# Nanobody mutations at the interface with an ArsR family transcriptional regulator

Target, an ArsR family transcriptional regulator: MPKISTEKKDKIKEQIIFYLYSIFPKQIFTSDIAKELARDEEFIKDLLRDLEKNELVVKIKKNPQGTEYIRRSRWRISNKAHEIYQRSQKKSFTSEDI

Starting nanobody (numbered sequentially, not by an antibody scheme): QVQLVESGGGLVQSGDSLRLSCTASGRILKGLSVGWYRQAPGKRRELVADISRDGSTTYADSVKGRFTISRDNTKDTVYLQMNSLKPEDTAVYYCNARMRILRADYWGKGTQVTVSS

The two are predicted to dock like this:
Amino acid sequence: MPKISTEKKDKIKEQIIFYLYSIFPKQIFTSDIAKELARDEEFIKDLLRDLEKNELVVKIKKNPQGTEYIRRSRWRISNKAHEIYQRSQKKSFTSEDI
Amino acid sequence: QVQLVESGGGLVQSGDSLRLSCTASGRILKGLSVGWYRQAPGKRRELVADISRDGSTTYADSVKGRFTISRDNTKDTVYLQMNSLKPEDTAVYYCNARMRILRADYWGKGTQVTVSS
Repeated sequence: MPKISTEKKDKIKEQIIFYLYSIFPKQIFTSDIAKELARDEEFIKDLLRDLEKNELVVKIKKNPQGTEYIRRSRWRISNKAHEIYQRSQKKSFTSEDI
Repeated sequence: QVQLVESGGGLVQSGDSLRLSCTASGRILKGLSVGWYRQAPGKRRELVADISRDGSTTYADSVKGRFTISRDNTKDTVYLQMNSLKPEDTAVYYCNARMRILRADYWGKGTQVTVSS
């Protein structure tokens, strides 16, 4: 397989962040993110790990029922990243409210 | 609401030094690329120095060896140390903080630096 450039990875990371922002606070499986972006799931998982290291996304391992059983990871944009992204979008909407 | 605040500007003589500071409300600079820009009257705003999240720095040719950009993440502050100032360094200096992935692009109101001969 050809190697994917850093610029390409960054663009896909931007797509992941945009998607997770748009569905916040919903938590979503790696496989569902990969399906939405039409990308390989293991590739998306690697990008999510990088985003997690930079505190842009959070991994959720617990079942919504509160049990200790963990089968697959869910993801959402971190609260800090959401606030930053939201403030950038609010500036755009304020300009449009003429 | 994010506000960037520059400080440390003033009137100095040629050969003097100044240290500019840039801080943000909300403690957000740690995750952003930060740059210093300057604009003299009637001229385009130009990049002076930039520091990425990982500490990598870039400088305009006109300031290399005289200016140093640094960041202190514990204080959520970015500094510009300006040594051997010249009259041509006279400008309003602006702090800019960016992270493309979050669509973040913030500017401060600027601080005046005036260097007399």

Nothing was measured in the lab: all structures and mutation effects are computed predictions.

## CDR1 and CDR2

G31F+L32F replaced two CDR1 residues that had no steady target contact. The model said the pair strengthened the interface, and this mutant became the baseline. Phe31 packed on target Asn54, Glu55 and Leu56, plausibly covering surface that glycine could not, while Phe32 made no steady contact. Binder Ile28 and Arg53 also gained contacts.

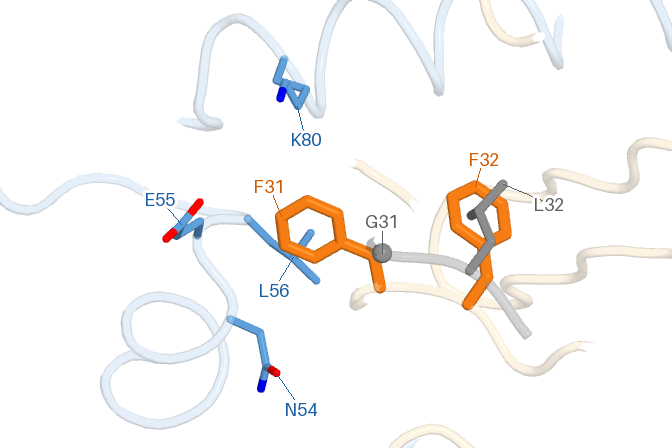
G31F+L32F near target Asn54, Glu55, Leu56 and Lys80, with old side chains gray, new ones orange and target residues blue. Each close-up shows one of several predicted models, with close polar atoms joined by dashes; the discussion ignores those that don't recur across predictions.

I28L+R53Y changed Ile28, which packed on target Lys80, and Arg53, which hydrogen-bonded to target Asn54. What it produced was weaker predicted binding. Leu28 only grazed the target, and Tyr53 turned to target Thr6 and Asp10. Binder Lys30 and Phe31 lost their contacts with target Glu55, a possible cause.

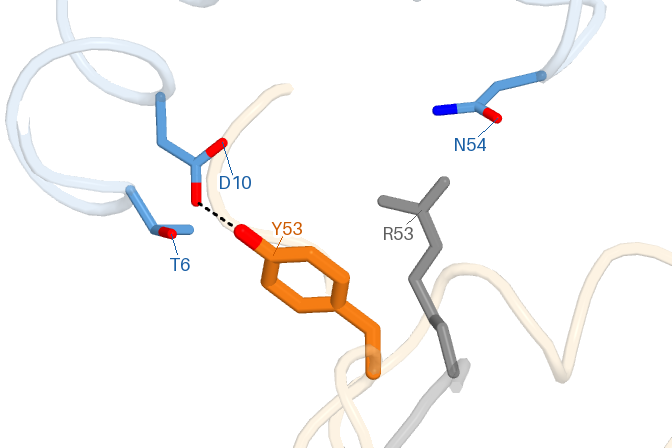
R53Y with target Thr6, Asp10 and Asn54.

I28E+D54G altered the same Ile28, along with CDR2 Asp54, which had no steady contact. When it was introduced, the modelled complex was tighter, and both mutations joined the baseline. Glu28 packed on target Lys80 and Ile84 and formed salt bridges with Lys80 and Arg87, which probably outweighed repulsion from nearby Glu83. Gly54 made no steady contact, but both CDR1 phenylalanines now packed on target Ile84.

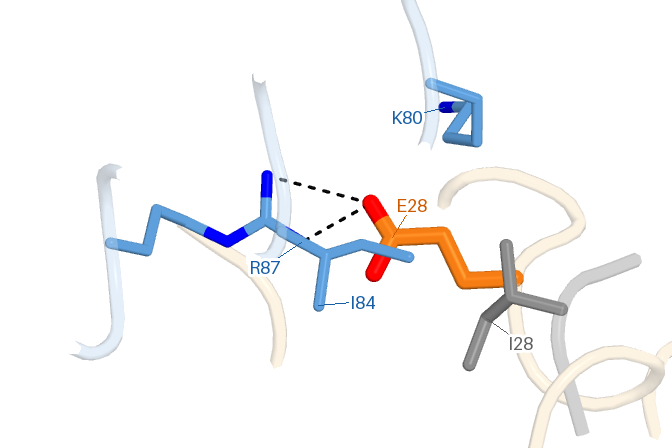
I28E with target Lys80, Ile84 and Arg87.

## CDR1 and CDR3

F31R+Y106I replaced Phe31, now packed on target Glu55, Lys80 and Ile84, and Tyr106, which brushed target Ile84, Arg87 and Lys91. The mutant lost predicted affinity. Arg31 bonded to target Glu55 and the Asn54 backbone but sat near the like-charged Lys80, and Ile106 had no steady contact. The new bonds apparently did not repay the lost ring packing and the broken salt bridges of binder Glu28 to Arg87 and Lys30 to Glu55.

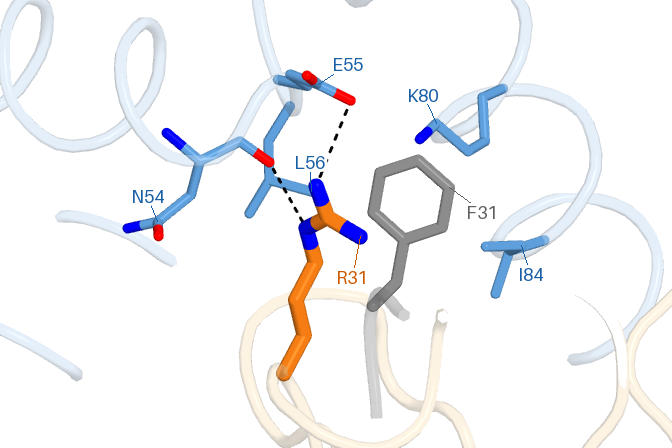
F31R with target Asn54, Glu55, Leu56, Lys80 and Ile84.

E28Y+R100L removed the charges of Glu28, paired with target Lys80 and Arg87, and Arg100, paired with target Glu14. Predicted recognition of the target was much poorer. Tyr28 kept the packing and hydrogen-bonded to target Glu83, while Leu100 scarcely reached Glu14. Losing salt bridges in both loops was the likely cause, and binder Arg103 also let go of target Tyr85 and Ser88.

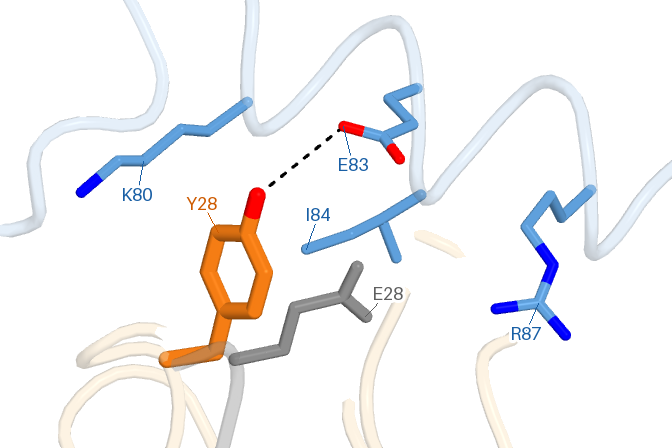
E28Y with target Lys80, Glu83, Ile84 and Arg87.

F31K+Y106S exchanged the packed Phe31 ring and the lightly touching Tyr106 for polar residues. The model said this weakened the interface. The binder shifted, with Lys31 only skimming target Asn54, Ser106 making no steady contact and Glu28 leaving target Lys80 and Ile84. The rings may have helped hold CDR1 in place.

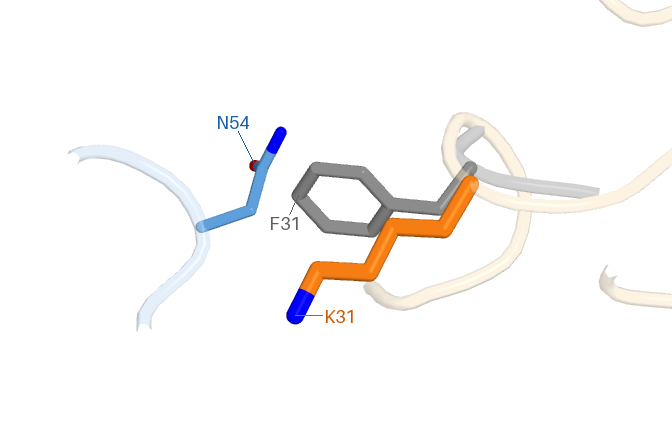
F31K near target Asn54, with the old binder laid onto the new pose.

K30R+I101V changed Lys30, salt-bridged to target Glu55, and Ile101, packed on target Lys13, Glu14, Ile17 and Leu56. The result was weaker predicted binding. Arg30 kept the bridge, but the shorter Val101 no longer reached Leu56, and binder Arg100 approached the like-charged target Lys11. Either change could have contributed.

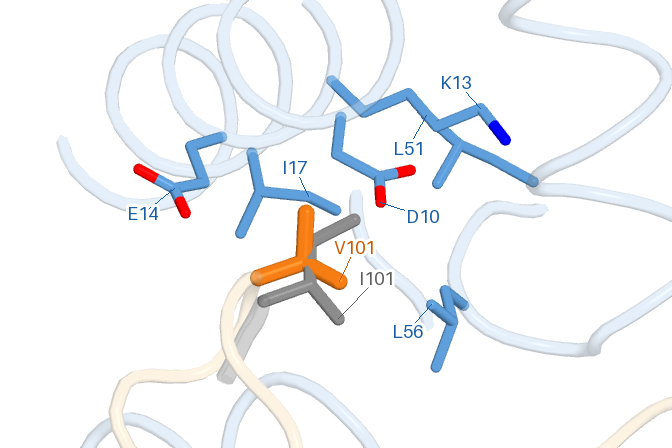
I101V with target Asp10, Lys13, Glu14, Ile17, Leu51 and Leu56.

E28I+R103S reverted the salt-bridging Glu28 and shortened Arg103, which packed on and hydrogen-bonded to target Tyr85 and made a backbone hydrogen bond to Ser88. With these mutations, the modelled complex was far weaker. Ile28 retained only packing on target Lys80, and Ser103 only the backbone bond, suggesting that one or both lost side chains mattered greatly.

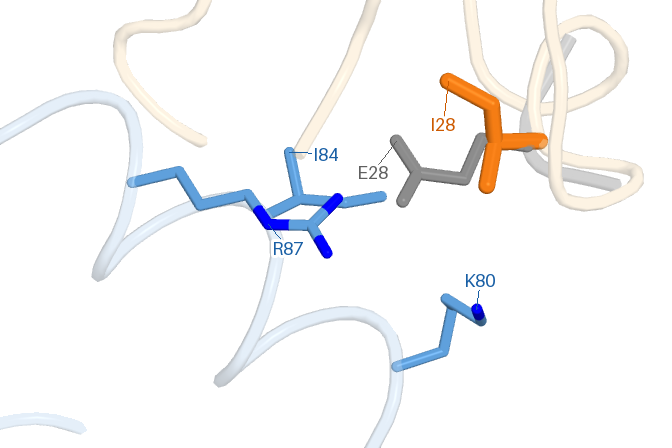
E28I with target Lys80, Ile84 and Arg87.

## The CDR3 flank and its neighbors

R53I+Y106F replaced Arg53, which packed on target Asn54 and bonded to its backbone, and removed the hydroxyl of the peripheral Tyr106. The mutant lost predicted affinity. In a shifted pose, Ile53 grazed target Ile17, Leu56 and Tyr85, Phe106 packed on Ser88, and binder Phe31 moved from Glu55 to Ala81 and Tyr85. These contacts apparently did not offset the loss of the Asn54 bond and of Glu28's bridge to target Arg87.

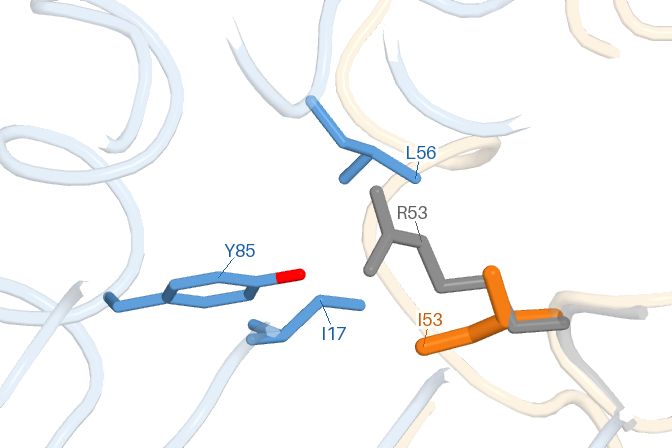
R53I near target Ile17, Leu56 and Tyr85, with the old binder laid onto the new pose.

F31Q+Y106D substituted an amide for Phe31, which lay across target Glu55, Lys80 and Ile84, and an acid for the marginally engaged Tyr106. Modelled recognition was poorer. The binder moved, leaving Gln31 on target Asn54 and Asp106 without steady contact. As with F31K+Y106S, Glu28 left target Lys80 and Ile84, again suggesting that the rings supported its position.

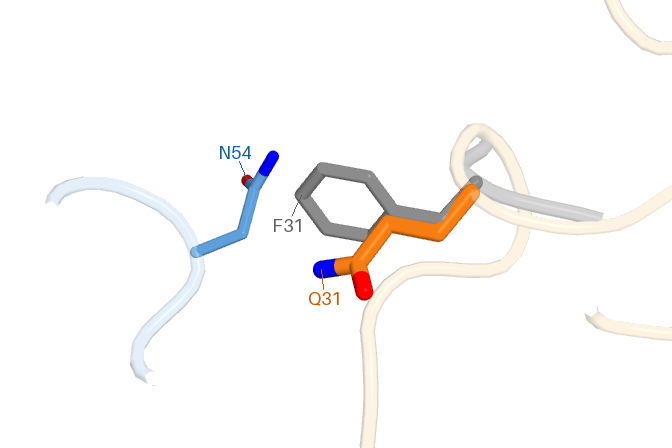
F31Q near target Asn54, with the old binder laid onto the new pose.

M99P+Y106F changed Met99, which packed on target Leu56, and Tyr106 at the interface edge. The model said the pair greatly weakened the interface. Pro99 packed on target Tyr85, Phe106 on Ser88 and Lys91, and binder Arg53 lost target Asn54. The pose shifted and Phe31 relocated as in R53I+Y106F, hinting at a role for the shared mutation. Proline may also have constrained the CDR3 backbone.

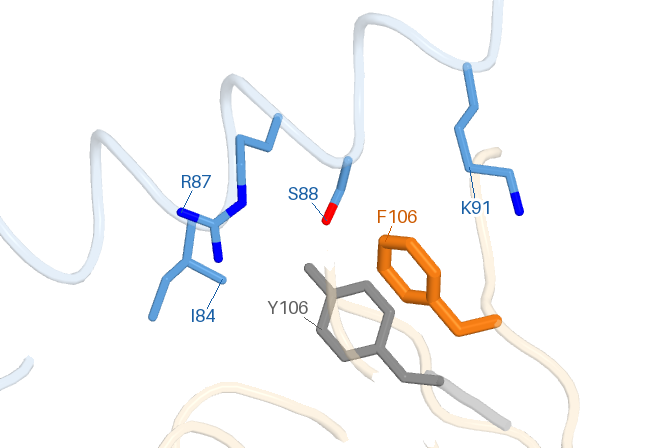
Y106F with target Ile84, Arg87, Ser88 and Lys91.

## CDR3 against the target's nonpolar patch

I101W+A104V enlarged Ile101, seated on target Lys13, Glu14, Ile17 and Leu56, and Ala104, which brushed target Ile84 and Ser88. It produced far weaker predicted binding. Trp101 reached further, to target Asp10, Leu51 and Asn54, and Val104 packed on Tyr85 and Ser88. However, binder Leu102 lost Ile84 and Arg103 lost Tyr85 and Ser88, so the added bulk probably displaced the loop.

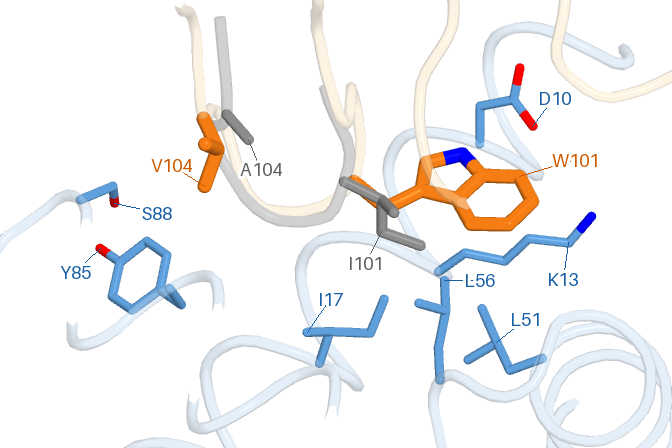
I101W+A104V with target Asp10, Lys13, Ile17, Leu51, Leu56, Tyr85 and Ser88.

F32L+Y106W reverted Phe32, which packed on target Ile84, and enlarged Tyr106, which lightly touched the same residue. When it was introduced, the modelled complex was much weaker. The pose changed, Trp106 packed on Ile84, and Leu32 had no steady contact. Binder Glu28 lost its packing and its bridge to target Arg87, perhaps because the larger ring disturbed CDR1.

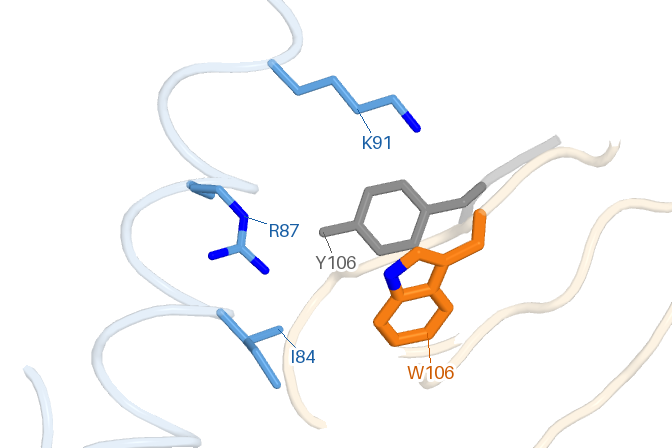
Y106W with target Ile84, Arg87 and Lys91.

L102I+Y106D altered the peripheral Tyr106 and also Leu102, which packed on target Leu56, Ala81, Ile84 and Tyr85 and made a backbone bond to Ser88. The mutant lost a great deal of predicted affinity. Asp106 gained a salt bridge to target Lys91, and Ile102 reached Ile17 but gave up Leu56, Ala81 and Ser88. Binder Arg103 also lost Tyr85 and Ser88. Isoleucine's branching near the backbone may have fitted this site poorly.

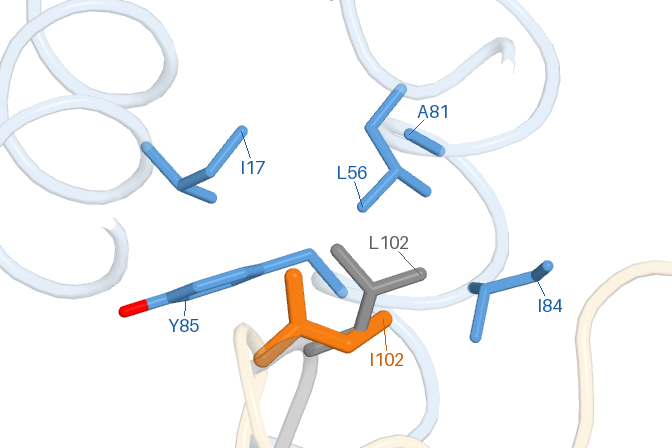
L102I with target Ile17, Leu56, Ala81, Ile84 and Tyr85.

## Loop contacts around target Glu55, Ile84 and Tyr85

K30R+F31L changed two neighbors that both contacted target Glu55, by a salt bridge and by packing. Predicted recognition was poorer. Arg30 made no steady contact, Leu31 packed only on target Asn54, and binder Glu28 and Phe32 left Ile84. Because Arg30 had kept its bridge in K30R+I101V, loss of the ring was the likelier cause.

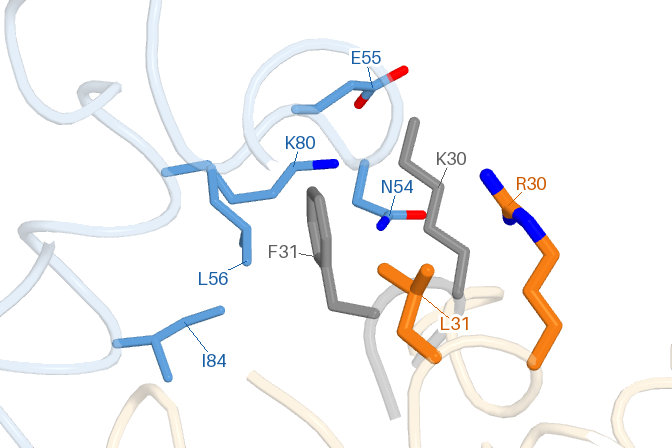
K30R+F31L with target Asn54, Glu55, Leu56, Lys80 and Ile84.

R103Y+A104S replaced Arg103, which engaged target Tyr85 and Ser88, and Ala104, which skimmed Ile84 and Ser88. The model said this weakened the interface. Ser104 behaved like alanine, and Tyr103 kept the packing and backbone bond but not the hydrogen bond to Tyr85. That bond or arginine's charge may have mattered.

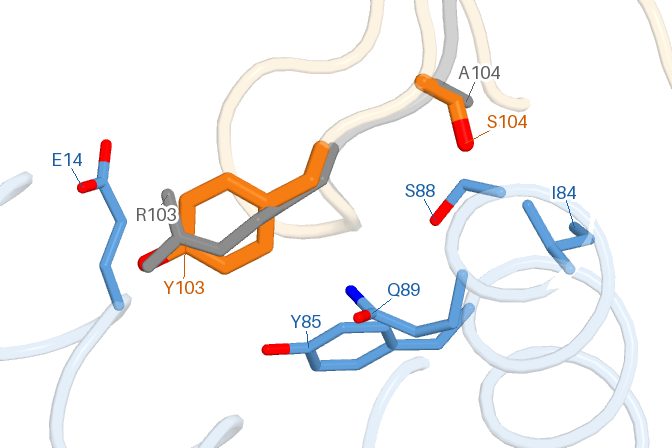
R103Y+A104S with target Glu14, Ile84, Tyr85, Ser88 and Gln89.

F31W+R53T enlarged Phe31, on target Glu55, Lys80 and Ile84, and shortened Arg53, on target Asn54. The outcome was weaker predicted binding. Trp31 kept Glu55 and Lys80 but missed Ile84, and Thr53 had no steady contact. The bridges from binder Glu28 to Arg87 and Lys30 to Glu55 also broke, suggesting that aromatic character alone was not enough at position 31.

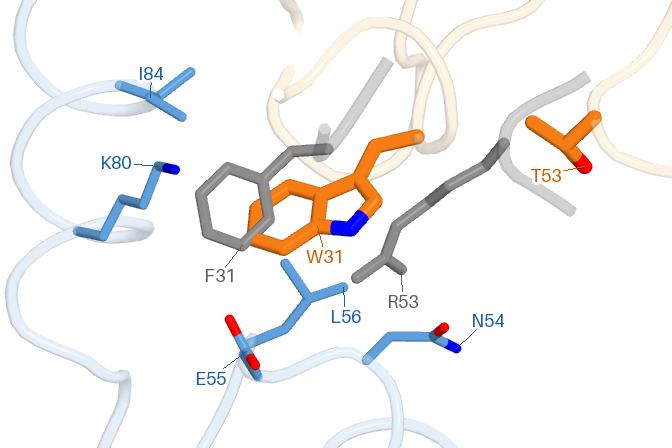
F31W+R53T with target Asn54, Glu55, Leu56, Lys80 and Ile84.

L29I+M99I changed Leu29, which had no steady contact, and Met99, which packed on target Leu56. With both introduced, the modelled complex was tighter, and the mutant became the baseline. Ile29 made no steady contact either, and Ile99 only brushed target Leu56 and Ile84. The contacts did not explain the gain.

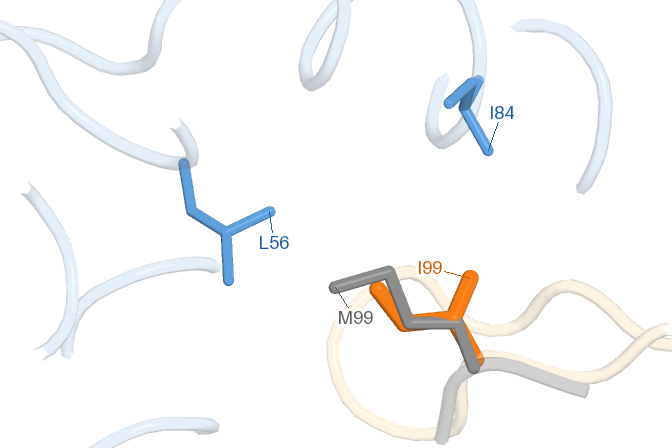
M99I with target Leu56 and Ile84.

I99T+L102D put polar residues in place of the lightly touching Ile99 and of Leu102, packed among target Leu56, Ala81, Ile84 and Tyr85. The mutant lost predicted affinity by a large margin. No reliable pose emerged, so new contacts could not be assigned. The cost of burying a carboxylate in a largely nonpolar site was a likely reason.

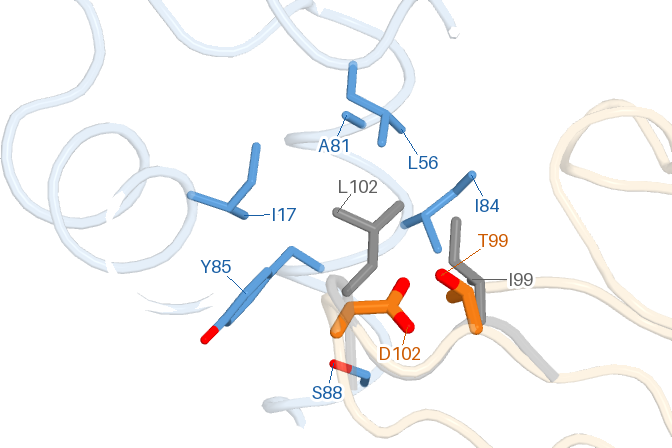
I99T+L102D laid onto the earlier design's pose, with target Ile17, Leu56, Ala81, Ile84, Tyr85 and Ser88.

## What the predictions favor

The best design carried I28E+L29I+G31F+L32F+D54G+M99I. Its interface was confidently modelled, and its predicted binding was far better than that of the starting nanobody.

Final sequence: QVQLVESGGGLVQSGDSLRLSCTASGREIKFFSVGWYRQAPGKRRELVADISRGGSTTYADSVKGRFTISRDNTKDTVYLQMNSLKPEDTAVYYCNARIRILRADYWGKGTQVTVSS

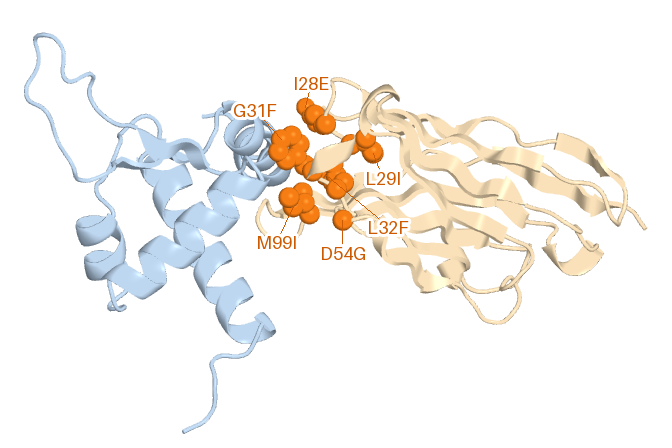
The final complex, with the target pale blue, the binder pale orange and side chains that differ from the start as orange spheres.

Because mutations came in pairs, preferences at single positions remained inferences. In CDR3, the predictions favored medium-sized aliphatic side chains on the target's nonpolar patch: Ile101 against Ile17 and Leu56, and Leu102 among Leu56, Ala81, Ile84 and Tyr85. Arginines flanked them at binder positions 100 and 103. Both paired with target Glu14 in the final design, and Arg103 also held Tyr85 and Ser88.

In CDR1, they favored an acid at position 28 for target Lys80 and Arg87, lysine at 30 for Glu55, and phenylalanines at 31 and 32, which both packed on Ile84. In CDR2, they favored Arg53 for target Asn54.

The changes to avoid, on these predictions, were removing those charges, resizing Ile101, placing isoleucine or an acid at 102, and replacing Phe31. Tyr106 also seemed best retained, since every mutant lacking it fared worse despite its slight contact. New contacts were not expected to help when they came at the cost of Glu28's salt bridges or CDR3's hold on target Tyr85 and Ser88.